Side-chain replacements in a nanobody against a RelE/ParE family toxin

The target was a bacterial toxin of the RelE/ParE family, from a type II toxin-antitoxin system. Nothing here was measured: the structures and the effects on binding came from a prediction model and are presumably reasonable guesses.

Target sequence: MNGWQLRFDKKAFRSLEKLSKPDRLRVRRFVDERLLSMDNPRALGKPLTGGLSGLWRYRIGNIRLVAQIRDDELIILVLKLGHRKEIYR

Starting nanobody: QVQLQESGGGLVQAGGSLRLSCAASGNHPRIHFMGWYRQAPGKEREFVAAIESNGFTNYADSVKGRFTISRDNAKNTVYLQMNSLKPEDTAVYYCASDFLTYWGQGTQVTVSS

In silico complex, binder last:
Amino acid sequence: MNGWQLRFDKKAFRSLEKLSKPDRLRVRRFVDERLLSMDNPRALGKPLTGGLSGLWRYRIGNIRLVAQIRDDELIILVLKLGHRKEIYR
Amino acid sequence: QVQLQESGGGLVQAGGSLRLSCAASGNHPRIHFMGWYRQAPGKEREFVAAIESNGFTNYADSVKGRFTISRDNAKNTVYLQMNSLKPEDTAVYYCASDFLTYWGQGTQVTVSS
Repeated sequence: MNGWQLRFDKKAFRSLEKLSKPDRLRVRRFVDERLLSMDNPRALGKPLTGGLSGLWRYRIGNIRLVAQIRDDELIILVLKLGHRKEIYR
Repeated sequence: QVQLQESGGGLVQAGGSLRLSCAASGNHPRIHFMGWYRQAPGKEREFVAAIESNGFTNYADSVKGRFTISRDNAKNTVYLQMNSLKPEDTAVYYCASDFLTYWGQGTQVTVSS
């Protein structure tokens, strides 16, 4: 078991309310079974560039999760969560 | 699978206090957050408060300063202390957990004027 913990930025937390129930379940399963089960949370994601440089994106079906990884605190801070076409607006 | 059970609802006069409890049970490796939503008749369900596994809390603006969410990790239970209650707080209060995938059955809170 690694020490990584998930946190939500306020905006991302409120995005959970807008997802469908099946999509929320997919996100929960991805977090619990894949993201937090690995020693290196970056392994499942892709680094973003440009104005989002330093952030990481994860694919969960049609849902995208964008996070900041804080190594010193072992925190994965979710900044954006939603359908892929809405994440880059 | 997590099961959530609310308790502590009831009838109270305006200005009064109630404490709601939400006990989580079942076989789940992690609970990332637990929180409260409420729904008044004829209205959309709205966020009230949440506490994350690391202790970080969030509150809706309408309840800040009056409601306090807390956690007892040993009992896997979250509490909502509701002070200075107003008739506008009347609603069914639902406990919700982890990505809003687990919900309780709800407990009625009625605040009389």

Residues are numbered sequentially along each chain, not by an antibody scheme.

The starting design lay across a strand and a helical face of the toxin. In CDR3, Phe99 sat among hydrophobic target side chains, while Leu100, Thr101 and Tyr102 lay around target Arg24 and Arg28. The binder's Phe33, Phe47 and Ala50 gathered on target Phe13, and CDR2 met the strand at target Arg7. The binder's His32 and Tyr37 made hydrogen bonds to target Asp32 and Glu17, respectively. Each mutant was made from the best design so far, the incumbent, and compared with it.

Mutant 1. L100I changed a CDR3 leucine that packed against target Leu16, Glu17 and Arg24, with a backbone hydrogen bond to Arg24. The mutant was predicted to bind more weakly and was dropped. Ile100 kept those contacts except the one with Leu16. Isoleucine branches closer to the backbone, which probably gave it the wrong shape to reach that residue.

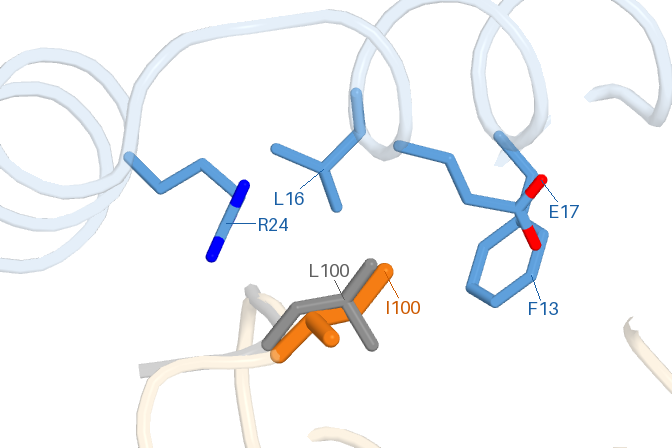
L100I beside target Phe13, Leu16, Glu17 and Arg24, with the old side chain in gray, the new one in orange and target residues in blue. Only one of the repeated predictions is pictured each time, with dashes for its possible hydrogen bonds; the text counts only contacts that most of the models share.

Mutant 2. N54G removed a CDR2 side chain that rested on target Arg7. Predicted binding was about the same, so the incumbent stayed. Gly54 only grazed target Gln5. The binder's Glu52 traded its salt bridge with Arg7 for packing, and its Asp61 paired with target Lys10. Asn54 appeared to contribute little on balance.

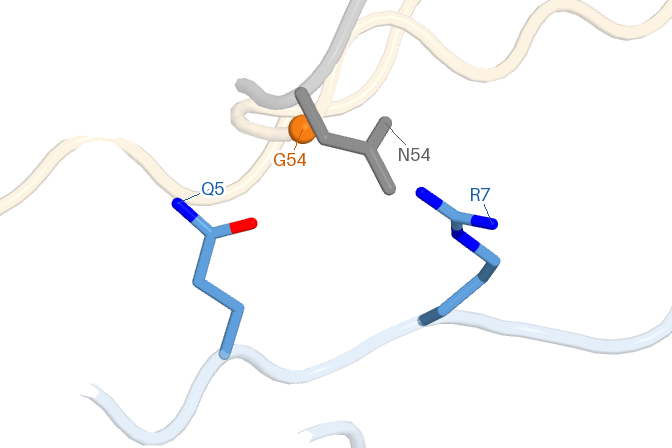
N54G with target Gln5 and Arg7.

Mutant 3. T101D altered a CDR3 threonine that lay against target Arg24, Leu25 and Arg28 and hydrogen-bonded to Arg28. It proved inferior by the score and was discarded. Asp101 formed a salt bridge with Arg28 but gave up the packing. The binder's Phe33 and Phe99 also lost target Phe8 and Leu6, respectively, and Glu52 lost its salt bridge. An exposed ion pair apparently could not repay the lost nonpolar contact.

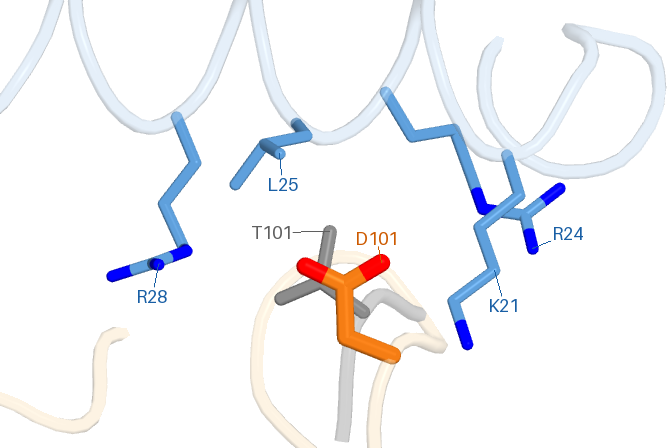
T101D with target Lys21, Arg24, Leu25 and Arg28.

Mutant 4. F56G/L100I combined a change at CDR2 Phe56, which packed on target Arg7, with one at Leu100, the neighbor of target Leu16, Glu17 and Arg24. The pair was expected to hurt binding and was not kept. Gly56 had no steady contact, and Ile100 again missed Leu16, although the binder's Arg30 gained a hydrogen bond to the backbone of target Trp4. Since L100I was unfavorable alone, the effect of F56G remained unclear.

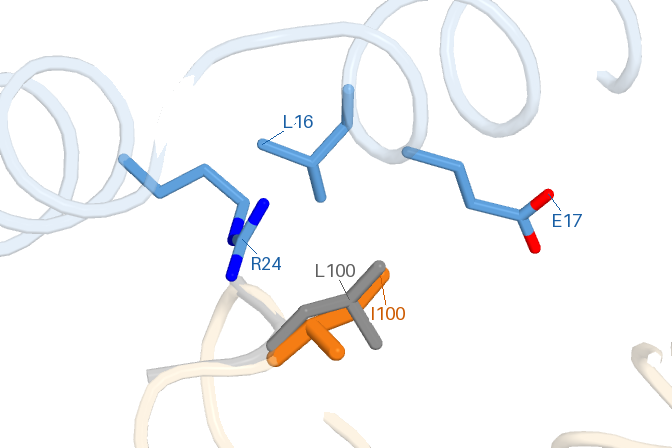
The L100I replacement with target Leu16, Glu17 and Arg24.

Mutant 5. R30K exchanged a CDR1 arginine that packed against target Leu36 and hydrogen-bonded to its backbone. The score was essentially unmoved, and the incumbent stood. Lys30 merely brushed target Trp4, Gln5, Asp32 and Leu36, suggesting that the arginine's contacts had been worth little.

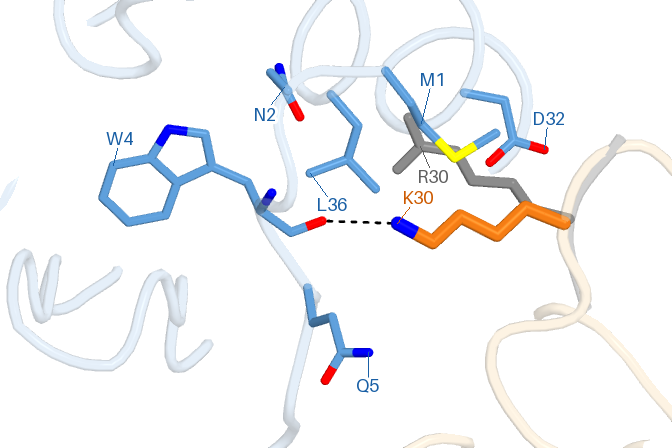
R30K with target Met1, Asn2, Trp4, Gln5, Asp32 and Leu36.

Mutant 6. E52W put a large aromatic ring in place of the CDR2 glutamate that formed a salt bridge with target Arg7. The mutant was predicted to bind about equally well and was not adopted. Trp52 packed against target Arg7, Phe8 and Phe13, but the binder's Phe33 lost target Phe8 and Leu16, and its Ala50 lost Phe13. The ring seemed to win contacts at its neighbors' expense.

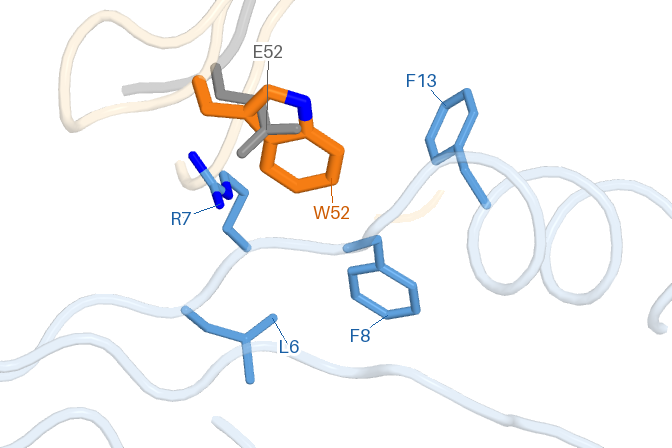
E52W with target Leu6, Arg7, Phe8 and Phe13.

Mutant 7. E52Q/F56V changed two CDR2 partners of target Arg7, the salt-bridging glutamate and the phenylalanine that packed on it. This mutant was predicted to bind more tightly and became the incumbent. Gln52 packed against target Phe8 and hydrogen-bonded to its backbone, while Val56 made no steady contact. Unlike a carboxylate, an amide can both donate and accept hydrogen bonds, which may have suited the strand. The two replacements' shares could not be separated.

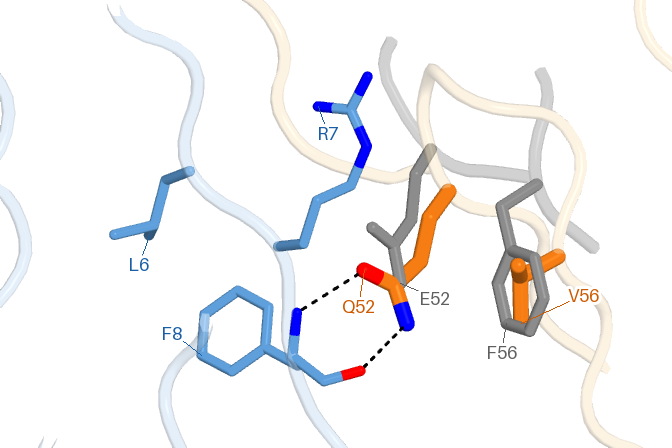
E52Q/F56V with target Leu6, Arg7 and Phe8.

Mutant 8. F33I/F99Q replaced two aromatic rings. CDR1 Phe33 touched target Phe8, Phe13 and Leu16, while CDR3 Phe99 touched target Leu6, Phe8, Leu16, Val27, Arg28 and Val31 and made a backbone hydrogen bond to Arg24. Predicted binding was far worse, and the mutant was rejected. The model could no longer place the nanobody with confidence. Shrinking one ring and making the other polar probably disrupted the hydrophobic center of the interface, though either change might have dominated.

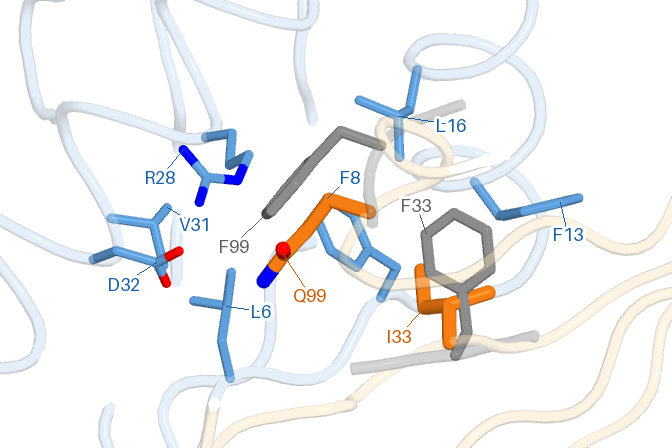
F33I/F99Q with target Leu6, Phe8, Phe13, Leu16, Arg28, Val31 and Asp32.

Mutant 9. S53D/N58V involved CDR2 Ser53, which hydrogen-bonded to target Arg7 in the incumbent, and Asn58, which hardly reached target Lys10 and Phe13. The pair was expected to make little difference and was left behind. Asp53 formed a salt bridge with Arg7, Val58 packed on Lys10, and the binder's Gln52 gained packing on Arg7. These contacts did not explain the flat result.

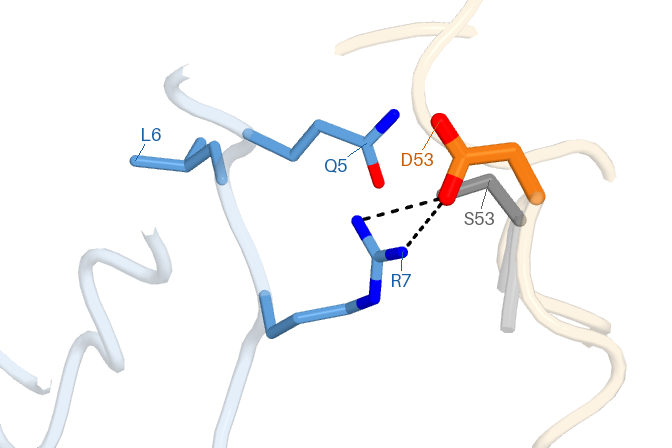
The S53D replacement with target Gln5, Leu6 and Arg7.

Mutant 10. N58F placed a ring where the asparagine had only skimmed target Lys10 and Phe13. It was superior by the score and took over as the incumbent. Phe58 packed against target Asp9, Lys10 and Phe13, and the backbone of the binder's Tyr59 gained a hydrogen bond to Lys10. The ring probably filled space that asparagine left open and that valine, in mutant 9, had only partly covered.

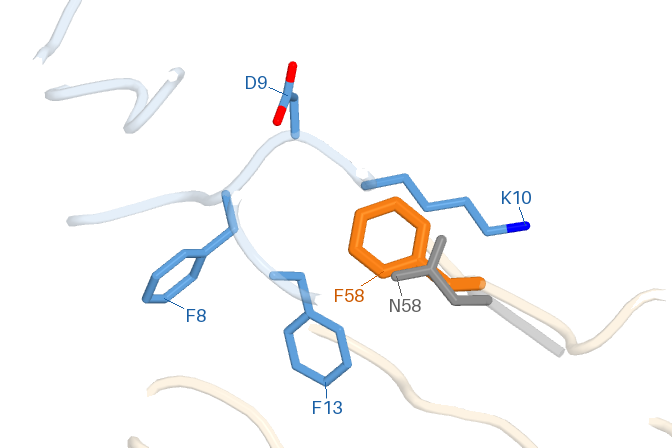
N58F with target Phe8, Asp9, Lys10 and Phe13.

Mutant 11. Q52A trimmed the glutamine that packed on target Arg7 and Phe8 and hydrogen-bonded to the Phe8 backbone. The model predicted weaker binding, so Gln52 was retained. Ala52 had no lasting contact with the target. This position seemed to need a side chain long enough to reach the strand, as glutamate, tryptophan and glutamine all had.

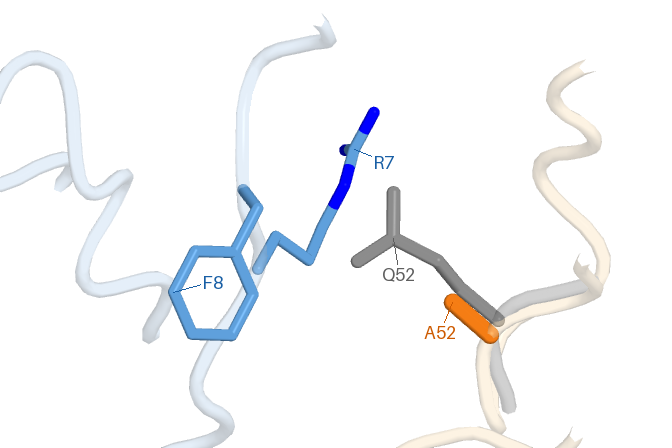
Q52A with target Arg7 and Phe8.

Mutant 12. F99E introduced an acid in place of the ring seated among target Leu6, Phe8, Leu16, Val27, Arg28 and Val31. The mutant was far inferior by the score and was set aside. No reliable binding arrangement emerged. Burying a charge among nonpolar groups is costly, and together with the loss of the ring this probably removed the main anchor.

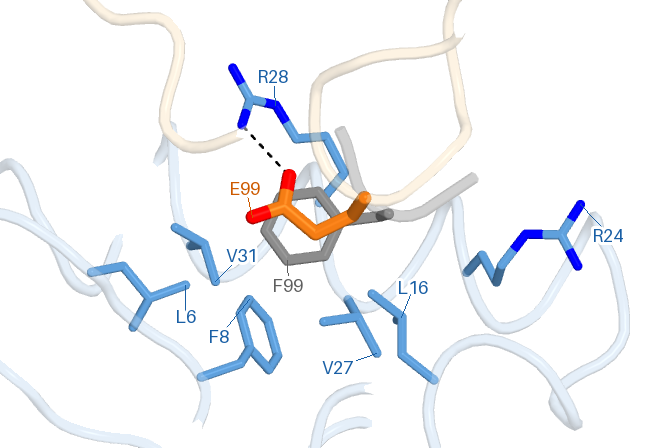
F99E with target Leu6, Phe8, Leu16, Arg24, Val27, Arg28 and Val31.

Mutant 13. N54G again removed the asparagine lying against target Arg7, now within the altered CDR2. Predicted binding hardly shifted, and the incumbent remained. Gly54 scarcely met Arg7, but the binder's Ser53 backbone and Val56 picked up contacts with it. Meanwhile the binder's Phe47, Tyr59 and Leu100 lost contacts with target Arg14, Lys10 and Leu16, respectively. The gains and losses may have canceled.

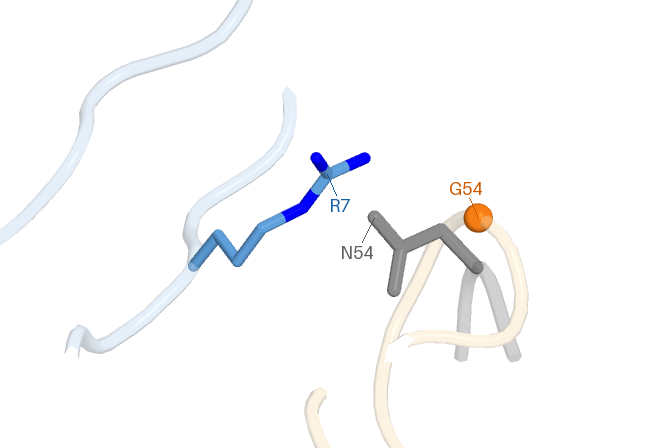
N54G with target Arg7.

Mutant 14. S53T/T101D changed the serine that hydrogen-bonded to target Arg7 and the threonine that lay on target Arg24, Leu25 and Arg28. Together they were expected to hurt binding badly, and neither was kept. Thr53 made no steady contact, and Asp101 again traded packing for a salt bridge with Arg28. The binder's Leu100 lost target Leu16 and its hydrogen bond to Arg24, and Tyr102 lost its hydrogen bond to Arg28. Asp101 probably unsettled CDR3, but S53T or the changed background could have deepened the loss.

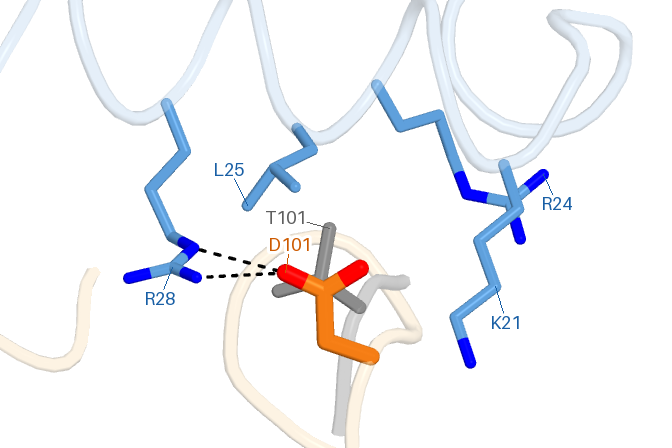
The T101D replacement with target Lys21, Arg24, Leu25 and Arg28.

Mutant 15. T101L/Y102A replaced two CDR3 residues that each packed on and hydrogen-bonded to target Arg28, the threonine also touching target Arg24 and Leu25. The mutant was predicted to bind better and became the new incumbent. Leu101 spread across target Lys21, Arg24, Leu25 and Arg28, while Ala102 made no steady contact. The binder's Asp98 gained a salt bridge with Arg28, though it also came near the like charge of target Asp32. Leucine plausibly suited Leu25 and the hydrocarbon stems of the basic residues, but neither replacement was tested alone.

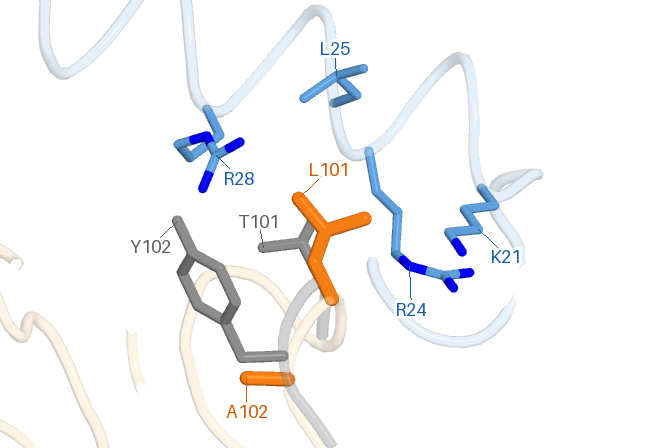
T101L/Y102A with target Lys21, Arg24, Leu25 and Arg28.

Mutant 16. L101E put a negative charge where leucine covered target Lys21, Arg24, Leu25 and Arg28. Binding was predicted to be much weaker, so leucine stayed. Glu101 touched Leu25 and formed a salt bridge with Arg28, but lost Lys21 and Arg24. The binder's Asp98 lost its own bridge to Arg28, and Phe99 lost target Leu6. The new ion pair seemed merely to displace an existing one while sacrificing packing.

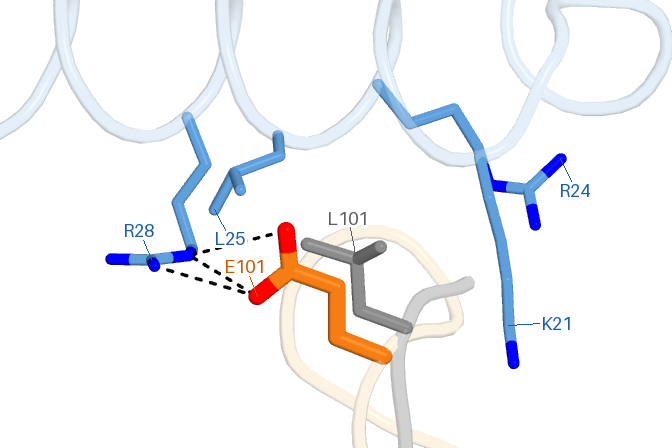
L101E with target Lys21, Arg24, Leu25 and Arg28.

Mutant 17. L101D placed the shorter acid on the same patch of target Lys21, Arg24, Leu25 and Arg28. By the score it was markedly inferior, and it was dropped. Asp101 kept only Leu25 and Arg28, taking over the salt bridge from the binder's Asp98, while Ser53 lost its hydrogen bond to target Arg7. Despite its positive charges, this patch apparently rewarded nonpolar coverage more than an acid of either length.

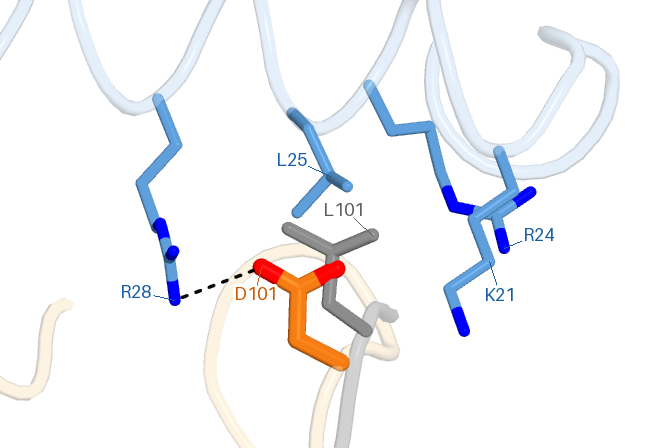
L101D with target Lys21, Arg24, Leu25 and Arg28.

Mutant 18. R30I/F99E changed Arg30, which now rested on target Asp32 and Leu36, and Phe99, in the hydrophobic site around target Phe8. The combination was predicted to bind far worse and was discarded. Ile30 touched only target Met1. Glu99 kept target Leu16, Arg28 and the backbone hydrogen bond to Arg24, but lost Leu6, Phe8, Val27 and Val31. Given mutant 12, F99E could well have accounted for the loss.

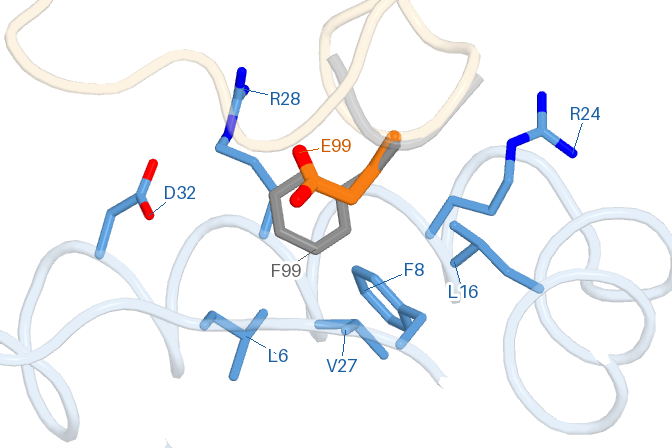
The F99E replacement with target Leu6, Phe8, Leu16, Arg24, Val27, Arg28 and Asp32.

Mutant 19. R30K substituted lysine for the arginine lying against target Asp32 and Leu36. No real change in binding was predicted, and the incumbent held. Lys30 made only glancing contact with Leu36, again suggesting that the arginine's contacts mattered little.

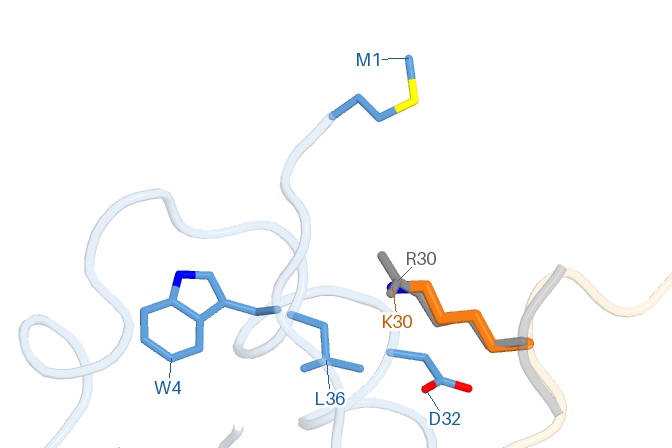
R30K with target Met1, Trp4, Asp32 and Leu36.

The best design overall was mutant 15, which carried E52Q/F56V/N58F/T101L/Y102A. It was predicted to bind far better than the starting nanobody, and its interface was modelled with confidence.

Final nanobody: QVQLQESGGGLVQAGGSLRLSCAASGNHPRIHFMGWYRQAPGKEREFVAAIQSNGVTFYADSVKGRFTISRDNAKNTVYLQMNSLKPEDTAVYYCASDFLLAWGQGTQVTVSS

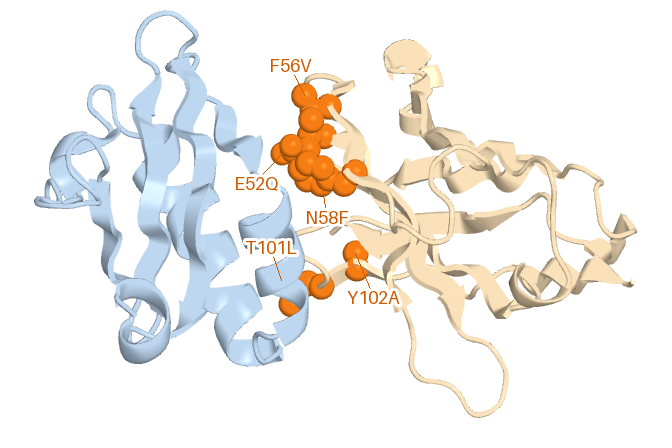
The final complex, with the target in pale blue, the binder in pale orange and the side chains that differ from the start as orange spheres.

Against this target, the predictions favored a hydrophobic center. Binder position 99 did best as phenylalanine, seated among target Leu6, Phe8, Leu16, Val27 and Val31. Phe33 lay beside it, although that ring was never tested alone. Leucine was preferred to isoleucine at binder position 100, where it reached target Leu16. Leucine at 101, paired with alanine at 102, covered target Lys21, Arg24, Leu25 and Arg28. In CDR2, the predictions favored an aromatic ring at 58 against target Lys10 and Phe13, and glutamine at 52, introduced with valine at 56, to hydrogen-bond with the target strand. Binder positions 30 and 54 tolerated lysine and glycine, respectively.

The changes to avoid, by the same predictions, were an acid at binder position 99 or 101 and a side chain too short to reach the strand at 52. Although this face of the toxin was rich in arginine and lysine, no mutant that introduced an acid to pair with them was predicted to bind better. Well-fitted packing and hydrogen bonds involving the backbone were the better guides.